# Side-chain replacements in an antibody Fv against ExbD

The target was the biopolymer transporter ExbD from Candidatus Desantisbacteria.

Target sequence: MITAPLMMQPIMEVKLPKAVTVEGEEKENITVTIAMNGKIAVNEKEVTWGNFPAELTERIKRSTDKFVIIRADENASHGEMLKVMRIARDAGAKKQTIATEQKTK

Starting Fv, with its heavy chain (HC) and light chain (LC) each numbered sequentially: VH: QVQLVQSGAEVKKPGASVKVSCKGSGYTIINDVIHWVRQAPGQRLEWIGEILVVFALPRYNQKFKGRVTLTVDISASTAYMELSSLRSEDTAVYYCARTTMTNLNMDIWGQGTLVTVSS VL: DVVMTQSPLSLPVTPGEPASISCRSSQSLLSAEGDYSLNWYLQKPGQSPQLLIYGASNRFSGVPDRFSGSGSGTDFTLKISRVEAEDVGVYYCMQHLFSPYTFGQGTKVEIK

Folding the sequences together gives this model.
Amino acid sequence: MITAPLMMQPIMEVKLPKAVTVEGEEKENITVTIAMNGKIAVNEKEVTWGNFPAELTERIKRSTDKFVIIRADENASHGEMLKVMRIARDAGAKKQTIATEQKTK
Amino acid sequence: QVQLVQSGAEVKKPGASVKVSCKGSGYTIINDVIHWVRQAPGQRLEWIGEILVVFALPRYNQKFKGRVTLTVDISASTAYMELSSLRSEDTAVYYCARTTMTNLNMDIWGQGTLVTVSS
Amino acid sequence: DVVMTQSPLSLPVTPGEPASISCRSSQSLLSAEGDYSLNWYLQKPGQSPQLLIYGASNRFSGVPDRFSGSGSGTDFTLKISRVEAEDVGVYYCMQHLFSPYTFGQGTKVEIK
Repeated sequence: MITAPLMMQPIMEVKLPKAVTVEGEEKENITVTIAMNGKIAVNEKEVTWGNFPAELTERIKRSTDKFVIIRADENASHGEMLKVMRIARDAGAKKQTIATEQKTK
Repeated sequence: QVQLVQSGAEVKKPGASVKVSCKGSGYTIINDVIHWVRQAPGQRLEWIGEILVVFALPRYNQKFKGRVTLTVDISASTAYMELSSLRSEDTAVYYCARTTMTNLNMDIWGQGTLVTVSS
Repeated sequence: DVVMTQSPLSLPVTPGEPASISCRSSQSLLSAEGDYSLNWYLQKPGQSPQLLIYGASNRFSGVPDRFSGSGSGTDFTLKISRVEAEDVGVYYCMQHLFSPYTFGQGTKVEIK
């Protein structure tokens, strides 16, 4: 199964954890990408950690579903994942999950 | 009072497994990362791995090469570390510690669980 | 693995004297967020480790101001301006930028 973010050419290279959490992509999902080196992006736009809260807030404000998908490198810090989760919750996300890599893309 | 309370000391033979529990007391651990750290006698602290509780998403120190399994029981507010194929070198005090959304540093540690591996 | 090297490994002090502990990492600990991923812990005799300093220089809540941390890149220092009896124990630096997280050897501070 291939989701839209996995089929797109990513801004940053990540190696996703091997698990199944989402089968297929919901429309209008907001994707936060955390690379191994700690760089962060919202959808296709790389941002600094300083700009990240404002960018994510704007995307959530415009989103109907307010659903955030976290695409973290399998070696990315869980502390950075916690930080993203907190910022997304405070920005009004109604649901959050992680993106994983399926064997059969 | 917020605490992490661990299970009691264990004595095991080589080749066995041990499962240590870590329960949040005074709060629930759902929004935490629970880390596991061990300390063999006279040795430095050694990080074993961590689990992001809400997603049950573990990460491991590769040194343990699939011998360790981290799990959670969210309804019991309890994290578990299971270490298999025990060796005498695994004799240590095993600690759990947390990081949270508001404090990204291991601020609260469990009391430690002595695991002794001897023939 | 990032190697964390502390010195000295043993530090006997007279009460009221200052103490200084060095920690060096084999790689820079500057994160993408611009912070240093370097913490200091104290393990008092018979106790679990307790957090003293995070981000190289920030005192954790409730830690007395006689404790201070400094440093950048690969070289970090913990200072105790006046050692008290309750400060005895083993001090560890820890990096959490690279997996696996790694600790220094420890510095045993004791009253002579």

All structures and outcomes described here were predicted by a model, and none was measured.

## CDR-H2 and the charged contacts

The first variant combined HC Glu50→Val and HC Arg59→Ala in CDR-H2, and scored far below the starting design. Glu50 had rested against target His78, while Arg59 had hydrogen-bonded to the backbone of target Glu74 and Ala76 and lain along Asn75, Ala76 and His78. The model could not place the variant reliably, so its contacts were unknown. Neither new side chain can form hydrogen bonds, which may have mattered, but the two effects could not be separated. The starting design remained the current lead.

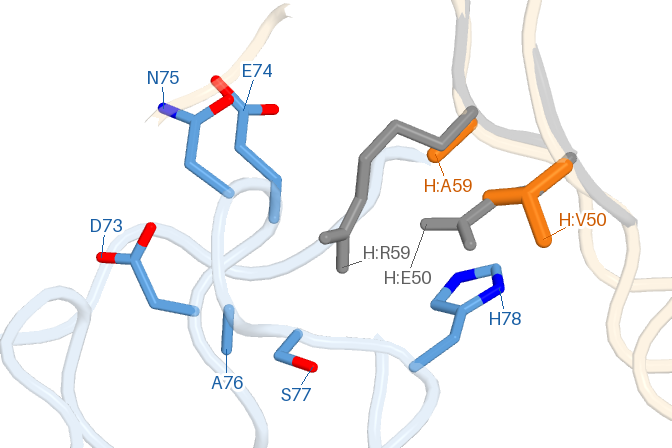
HC Glu50→Val and HC Arg59→Ala laid onto the earlier pose beside target Asp73 to His78, with old side chains gray, new ones orange and target residues blue. In every panel, a dashed line is a polar contact in that particular model; only those that persist from model to model count as bonds in the text.

LC Glu33→Tyr, in CDR-L1, scored about level with the current lead. The glutamate had touched target Trp49 while sitting near the like charge of target Glu80. Tyrosine kept the Trp49 contact, hydrogen-bonded to Glu80 and reached target Lys83, but LC Ala32 lost touch with target Gly38. The extra contacts brought no net benefit, and the variant was set aside.

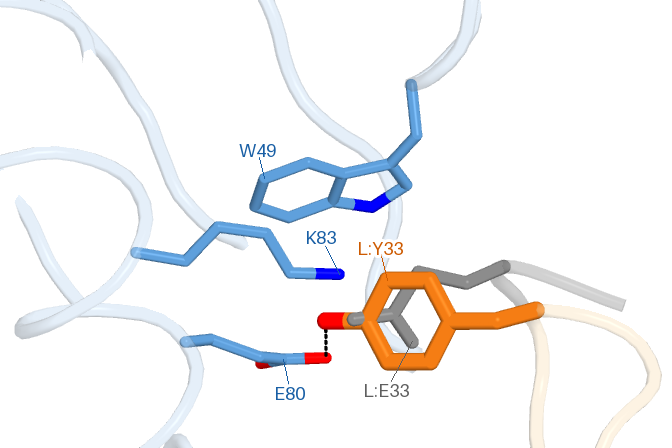
LC Glu33→Tyr with target Trp49, Glu80 and Lys83.

HC Thr102→Glu, in CDR-H3, gave a predicted gain. Threonine had only grazed target Arg86, whereas the longer, negatively charged glutamate formed a salt bridge with target Arg89. This pairing apparently outweighed the packing lost between HC Leu52 and target Leu82, HC Leu57 and target Ile98, and HC Leu104 and target Gly79. The variant became the current lead.

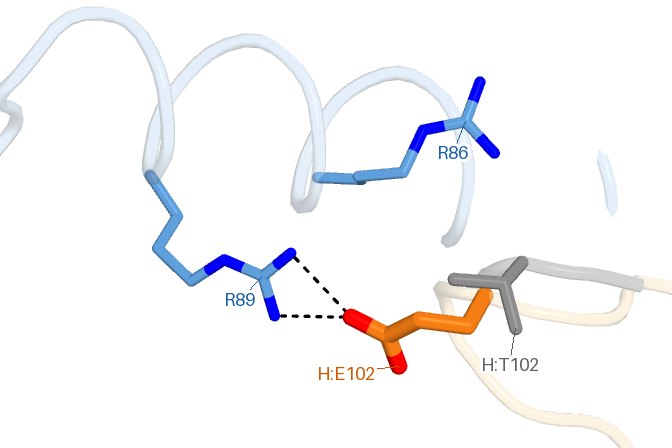
HC Thr102→Glu with target Arg86 and Arg89.

With LC Glu33→Ser, the predicted effect was neutral. In the current lead, the glutamate touched target Trp49 and formed a salt bridge with target Lys83; serine kept only the Trp49 contact. That bridge therefore seemed to be worth little, perhaps because target Glu80 lay nearby and offset the attraction. Serine was not adopted.

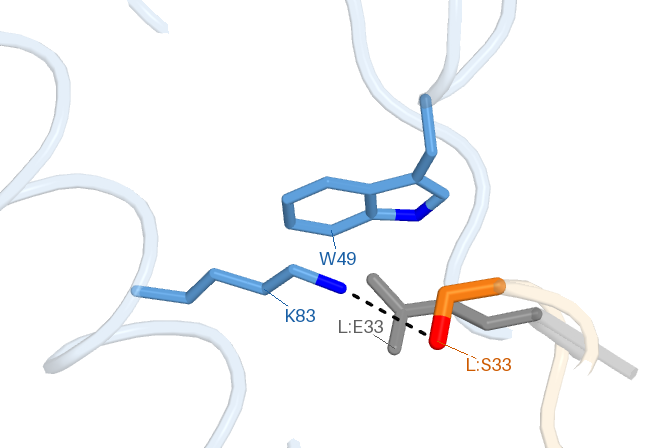
LC Glu33→Ser with target Trp49 and Lys83.

Pairing HC Arg59→Tyr in CDR-H2 with HC Leu104→Phe in CDR-H3 produced a large predicted loss. Arg59 had hydrogen-bonded to the backbone of target Ala76 and leaned on target His78, and Leu104 had fitted against target Leu82 and Lys83. No dependable pose emerged for the variant. Rigid aromatic rings may have been hard to accommodate, although neither replacement could be blamed individually.

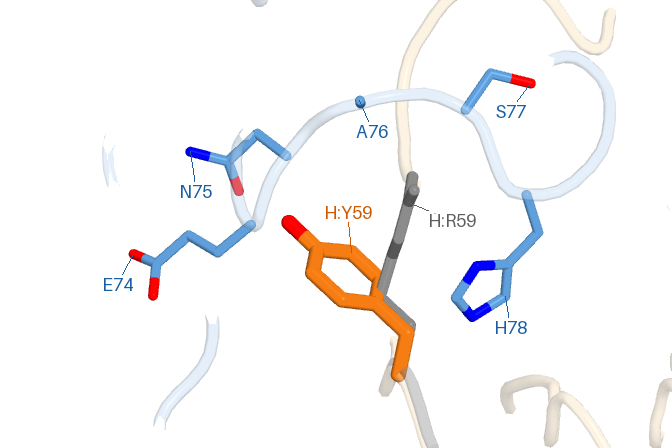
HC Arg59→Tyr laid onto the earlier pose beside target Glu74 to His78.

HC Phe55→Val, in CDR-H2, left the score essentially unchanged and was not kept. The phenyl ring had spanned Met85 on the target helix and Thr97 and Ile98 on a target strand. The smaller valine reached only Ile98, which suggested that a modest hydrophobic contact was enough at this position.

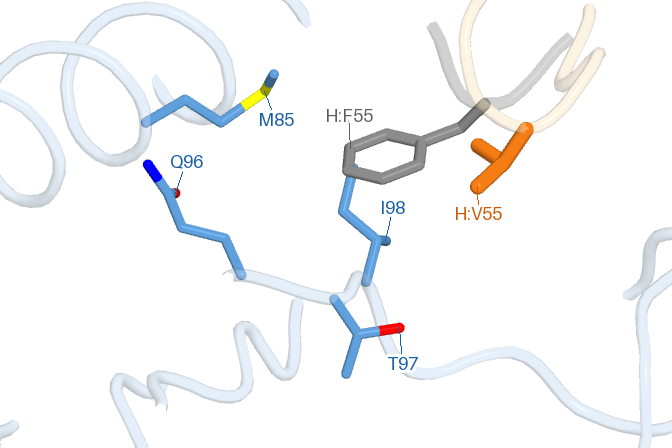
HC Phe55→Val with target Met85, Gln96, Thr97 and Ile98.

A variant carrying HC Glu102→Asp and LC Phe98→Tyr was, by the model, about as likely to bind as the current lead. Aspartate preserved the salt bridge to target Arg89 despite being one methylene shorter, so charge appeared to matter more than reach. In CDR-L3, neither aromatic residue made a consistent contact with the target. The current lead stood.

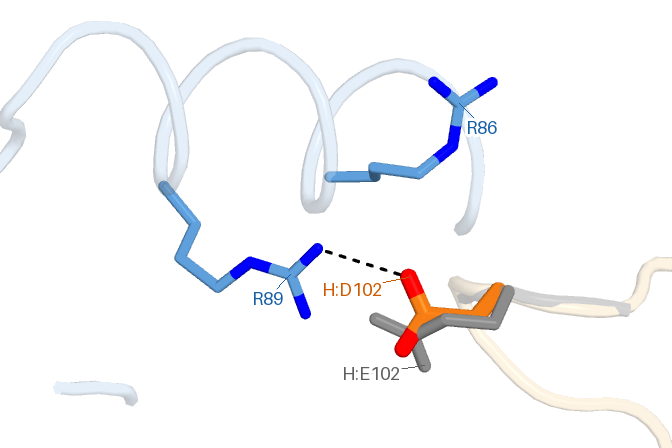
HC Glu102→Asp with target Arg86 and Arg89.

## Around target His78 and Leu82

HC Thr100→Ser, in CDR-H3, was superior by the score and was carried forward. Both residues made only glancing contact with target Leu82, so direct contacts did not explain the result. Elsewhere, HC Leu52 regained its packing against Leu82, and the backbone of HC Glu102 formed a hydrogen bond to target Arg86. Removing the branching methyl group may have let the loop settle differently.

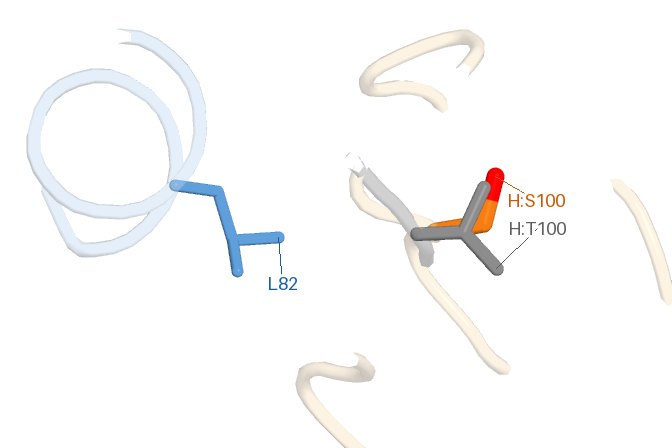
HC Thr100→Ser with target Leu82.

The predicted effect of HC Glu50→His was negative. Histidine packed against target His78, as glutamate had, and added a hydrogen bond to it. However, HC Leu57 lost its packing against His78, and a hydrogen bond from HC Arg59 moved from the backbone of target Asn75 to that of Glu74. The ring probably disturbed its neighbors more than its own bond repaid.

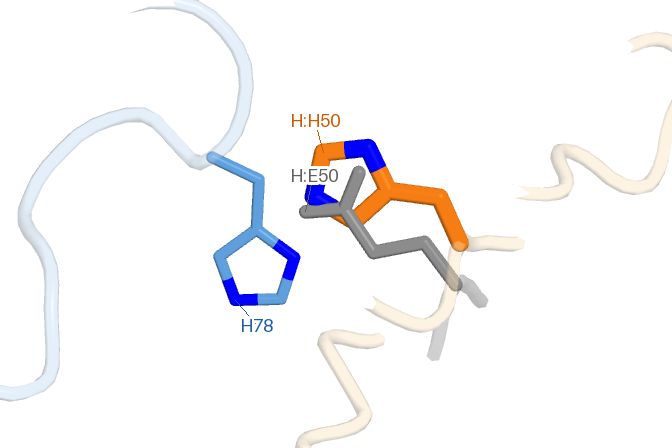
HC Glu50→His with target His78.

HC Val33→Leu in CDR-H1, together with HC Arg59→Thr, scored below the current lead. Valine had touched target His78 and Leu82, but leucine touched only His78. Threonine hydrogen-bonded to His78 in place of arginine's bonds to the backbone of target Asn75 and Ala76. HC Leu52 also lost contact with Leu82, while HC Met101 reached target Arg89. Either the altered packing or the missing bonds to the target loop could have been responsible.

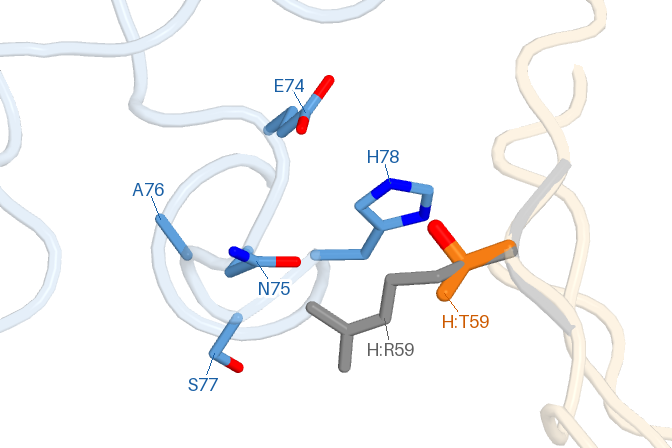
HC Arg59→Thr with target Glu74 to His78.

HC Leu104→Val made the Fv less likely to bind, by the model. Leucine had lain against target Leu82 and Lys83, whereas valine merely brushed target Gly79. HC Met101 also lost its contact with Leu82, and HC Glu102 its backbone hydrogen bond to target Arg86. Valine is hydrophobic too, but was apparently too short to seat CDR-H3 against the helix.

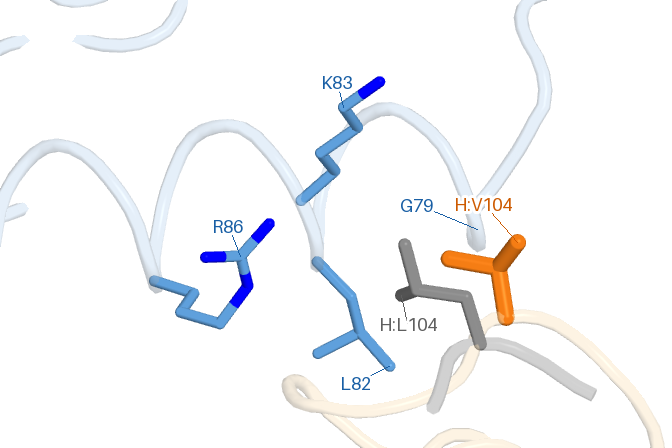
HC Leu104→Val with target Gly79, Leu82, Lys83 and Arg86.

The combination of HC Asn31→Asp in CDR-H1 and LC Glu33→Ala scored above the current lead and took its place. Like asparagine, Asp31 hardly touched target Leu82. Alanine kept the contact with target Trp49 and shed both the repulsion from target Glu80 and the salt bridge to target Lys83. HC Glu50 also gained a hydrogen bond to the backbone of target His78. Relief of repulsion may have helped, but serine and tyrosine had removed the same charge without benefit, and neither replacement could be credited alone.

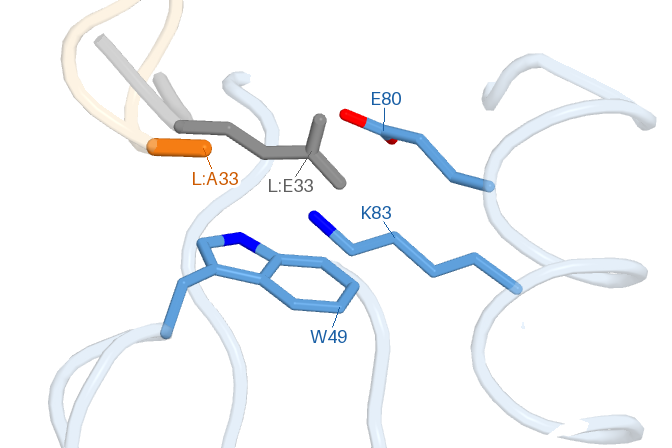
LC Glu33→Ala with target Trp49, Glu80 and Lys83.

HC Leu57→Lys, in CDR-H2, was inferior by the score. Leucine had nestled among target Pro17, His78, Met81 and Ile98, with its backbone hydrogen-bonded to His78. Lysine gave up that packing for hydrogen bonds to His78 and the backbone of target Glu74, while the bond from HC Glu50 shifted from the backbone of His78 to its side chain. Polar contacts seemed a poor exchange for covering a largely nonpolar patch.

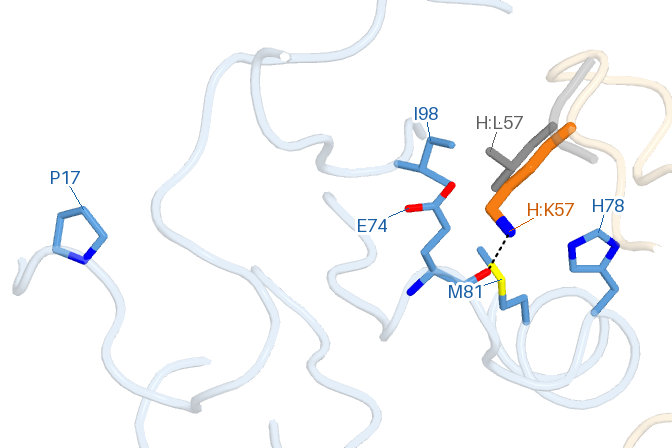
HC Leu57→Lys with target Pro17, Glu74, His78, Met81 and Ile98.

## The margins of the site and the target helix

HC Ile51→Glu made no appreciable difference to the score and was not retained. Although this CDR-H2 position lay between the contacting residues HC Glu50 and Leu52, both side chains only skimmed target His78. Such limited involvement probably explained why a drastic change in chemistry was tolerated.

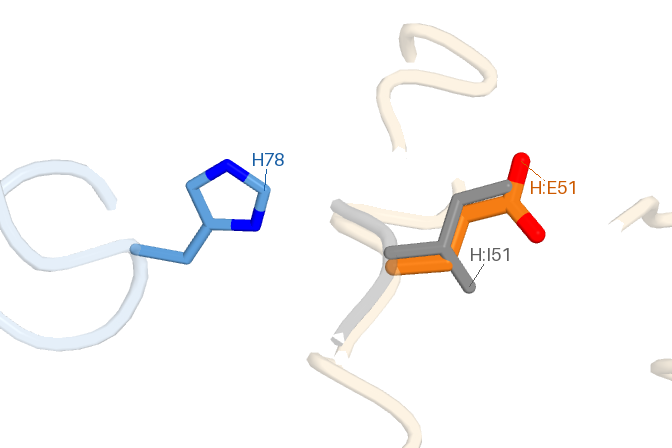
HC Ile51→Glu with target His78.

LC Tyr101→Phe, in CDR-L3, scored on a par with the current lead. Tyrosine had lightly touched target Ser77 and His78, and phenylalanine grazed only Ser77. HC Val33 and HC Leu52 both lost contact with target Leu82 without an evident penalty. The hydroxyl group appeared dispensable, but tyrosine stayed.

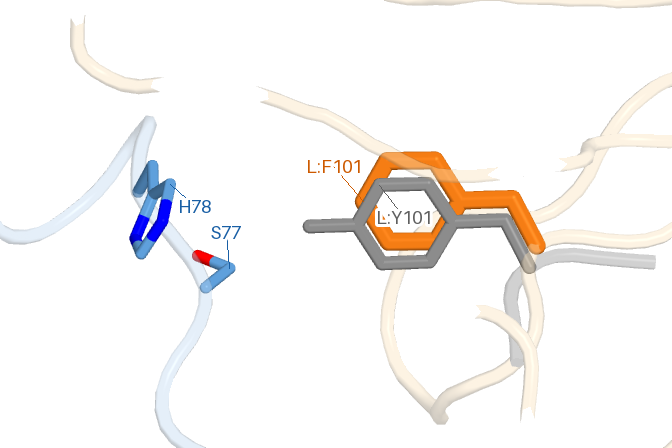
LC Tyr101→Phe with target Ser77 and His78.

HC Thr99→Ile, in CDR-H3, brought neither a predicted gain nor a loss. Isoleucine packed against target Leu82, which threonine had scarcely reached, and LC Tyr101 gained a hydrogen bond to target Ser77. In exchange, HC Leu52 lost its Leu82 contact and HC Glu102 its backbone bond to target Arg86. These changes may have canceled out, and the current lead was kept.

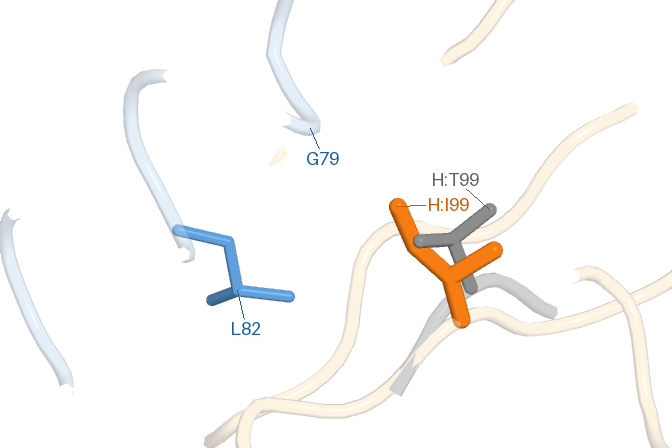
HC Thr99→Ile with target Gly79 and Leu82.

For HC Met101→Gln with HC Leu104→Gln, both in CDR-H3, the predicted effect was negative. Gln101 kept methionine's contacts with target Leu82 and Arg86 and added a hydrogen bond to target Arg89, but no longer touched target Met85. Gln104 held on to target Lys83 and lost Leu82. Each amide had thus given up a hydrophobic partner, a plausible cause of the loss, though their shares were unknown.

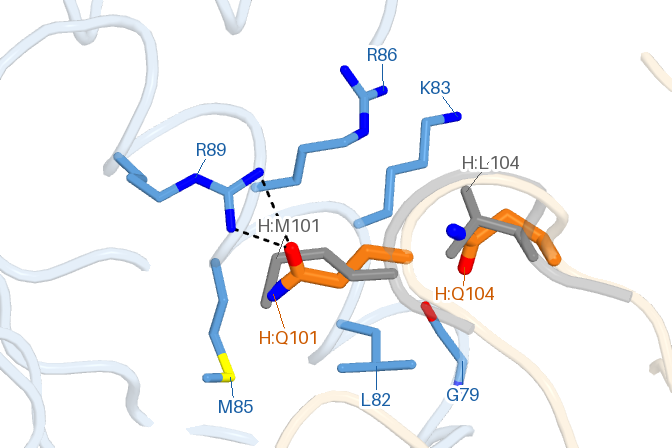
HC Met101→Gln and HC Leu104→Gln with target Leu82, Lys83, Met85, Arg86 and Arg89.

HC Asp31→Glu scored about the same as the current lead and was not adopted. Aspartate had made only marginal contact with target Leu82, while the longer glutamate formed a salt bridge with target Arg89. That arginine was already paired with HC Glu102, so another acidic partner may have had little to add.

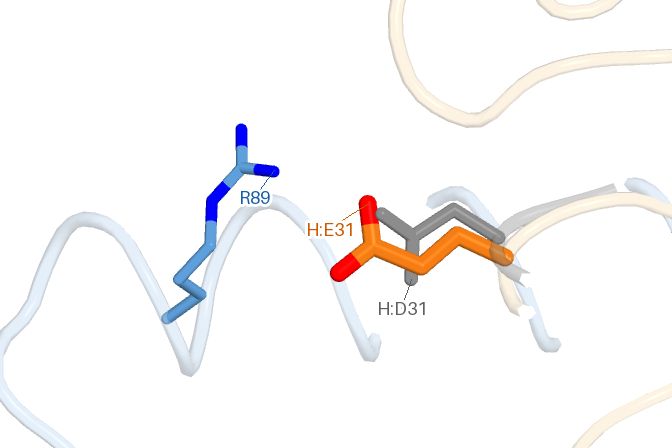
HC Asp31→Glu with target Arg89.

## The interface as a whole

The best design carried HC Asn31→Asp, HC Thr100→Ser, HC Thr102→Glu and LC Glu33→Ala. It scored far above the starting design, and its interface was predicted with confidence.

Its sequence: VH: QVQLVQSGAEVKKPGASVKVSCKGSGYTIIDDVIHWVRQAPGQRLEWIGEILVVFALPRYNQKFKGRVTLTVDISASTAYMELSSLRSEDTAVYYCARTSMENLNMDIWGQGTLVTVSS VL: DVVMTQSPLSLPVTPGEPASISCRSSQSLLSAAGDYSLNWYLQKPGQSPQLLIYGASNRFSGVPDRFSGSGSGTDFTLKISRVEAEDVGVYYCMQHLFSPYTFGQGTKVEIK

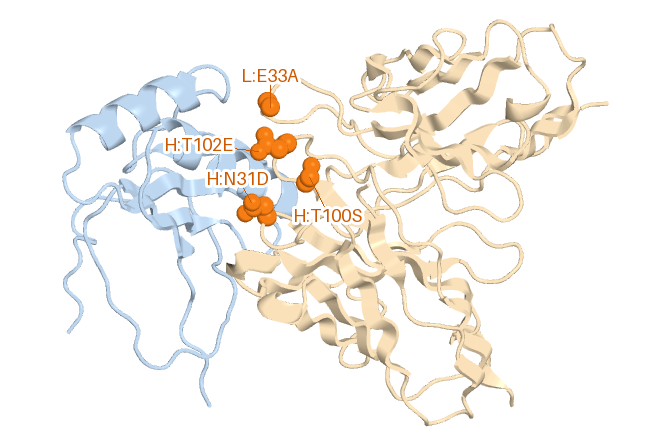
The whole final complex, with the target pale blue, the binder pale orange and side chains that differ from the start as orange spheres.

The predictions favored a binder whose heavy chain covered the target helix with hydrophobic side chains. HC Val33, Leu52, Leu57, Met101 and Leu104 together lay against target His78, Met81, Leu82 and Met85, while HC position 55 reached the adjacent strand and accepted either phenylalanine or valine. HC Glu50 and Arg59 supplied hydrogen bonds to the target backbone at His78 and the loop before it. Every variant that replaced either fared worse, although Arg59 was never changed alone.

Around this core, the model preferred an acidic residue at HC position 102, opposite target Arg89, and serine over threonine at HC position 100. LC position 33 tolerated varied side chains against target Trp49, with alanine favored in combination with HC Asp31. The predictions argued against lysine at HC position 57, a shorter side chain at HC position 104, paired glutamines at HC positions 101 and 104, and paired aromatic rings at HC positions 59 and 104. Added hydrogen bonds generally did not make up for lost hydrophobic packing at the center of the site.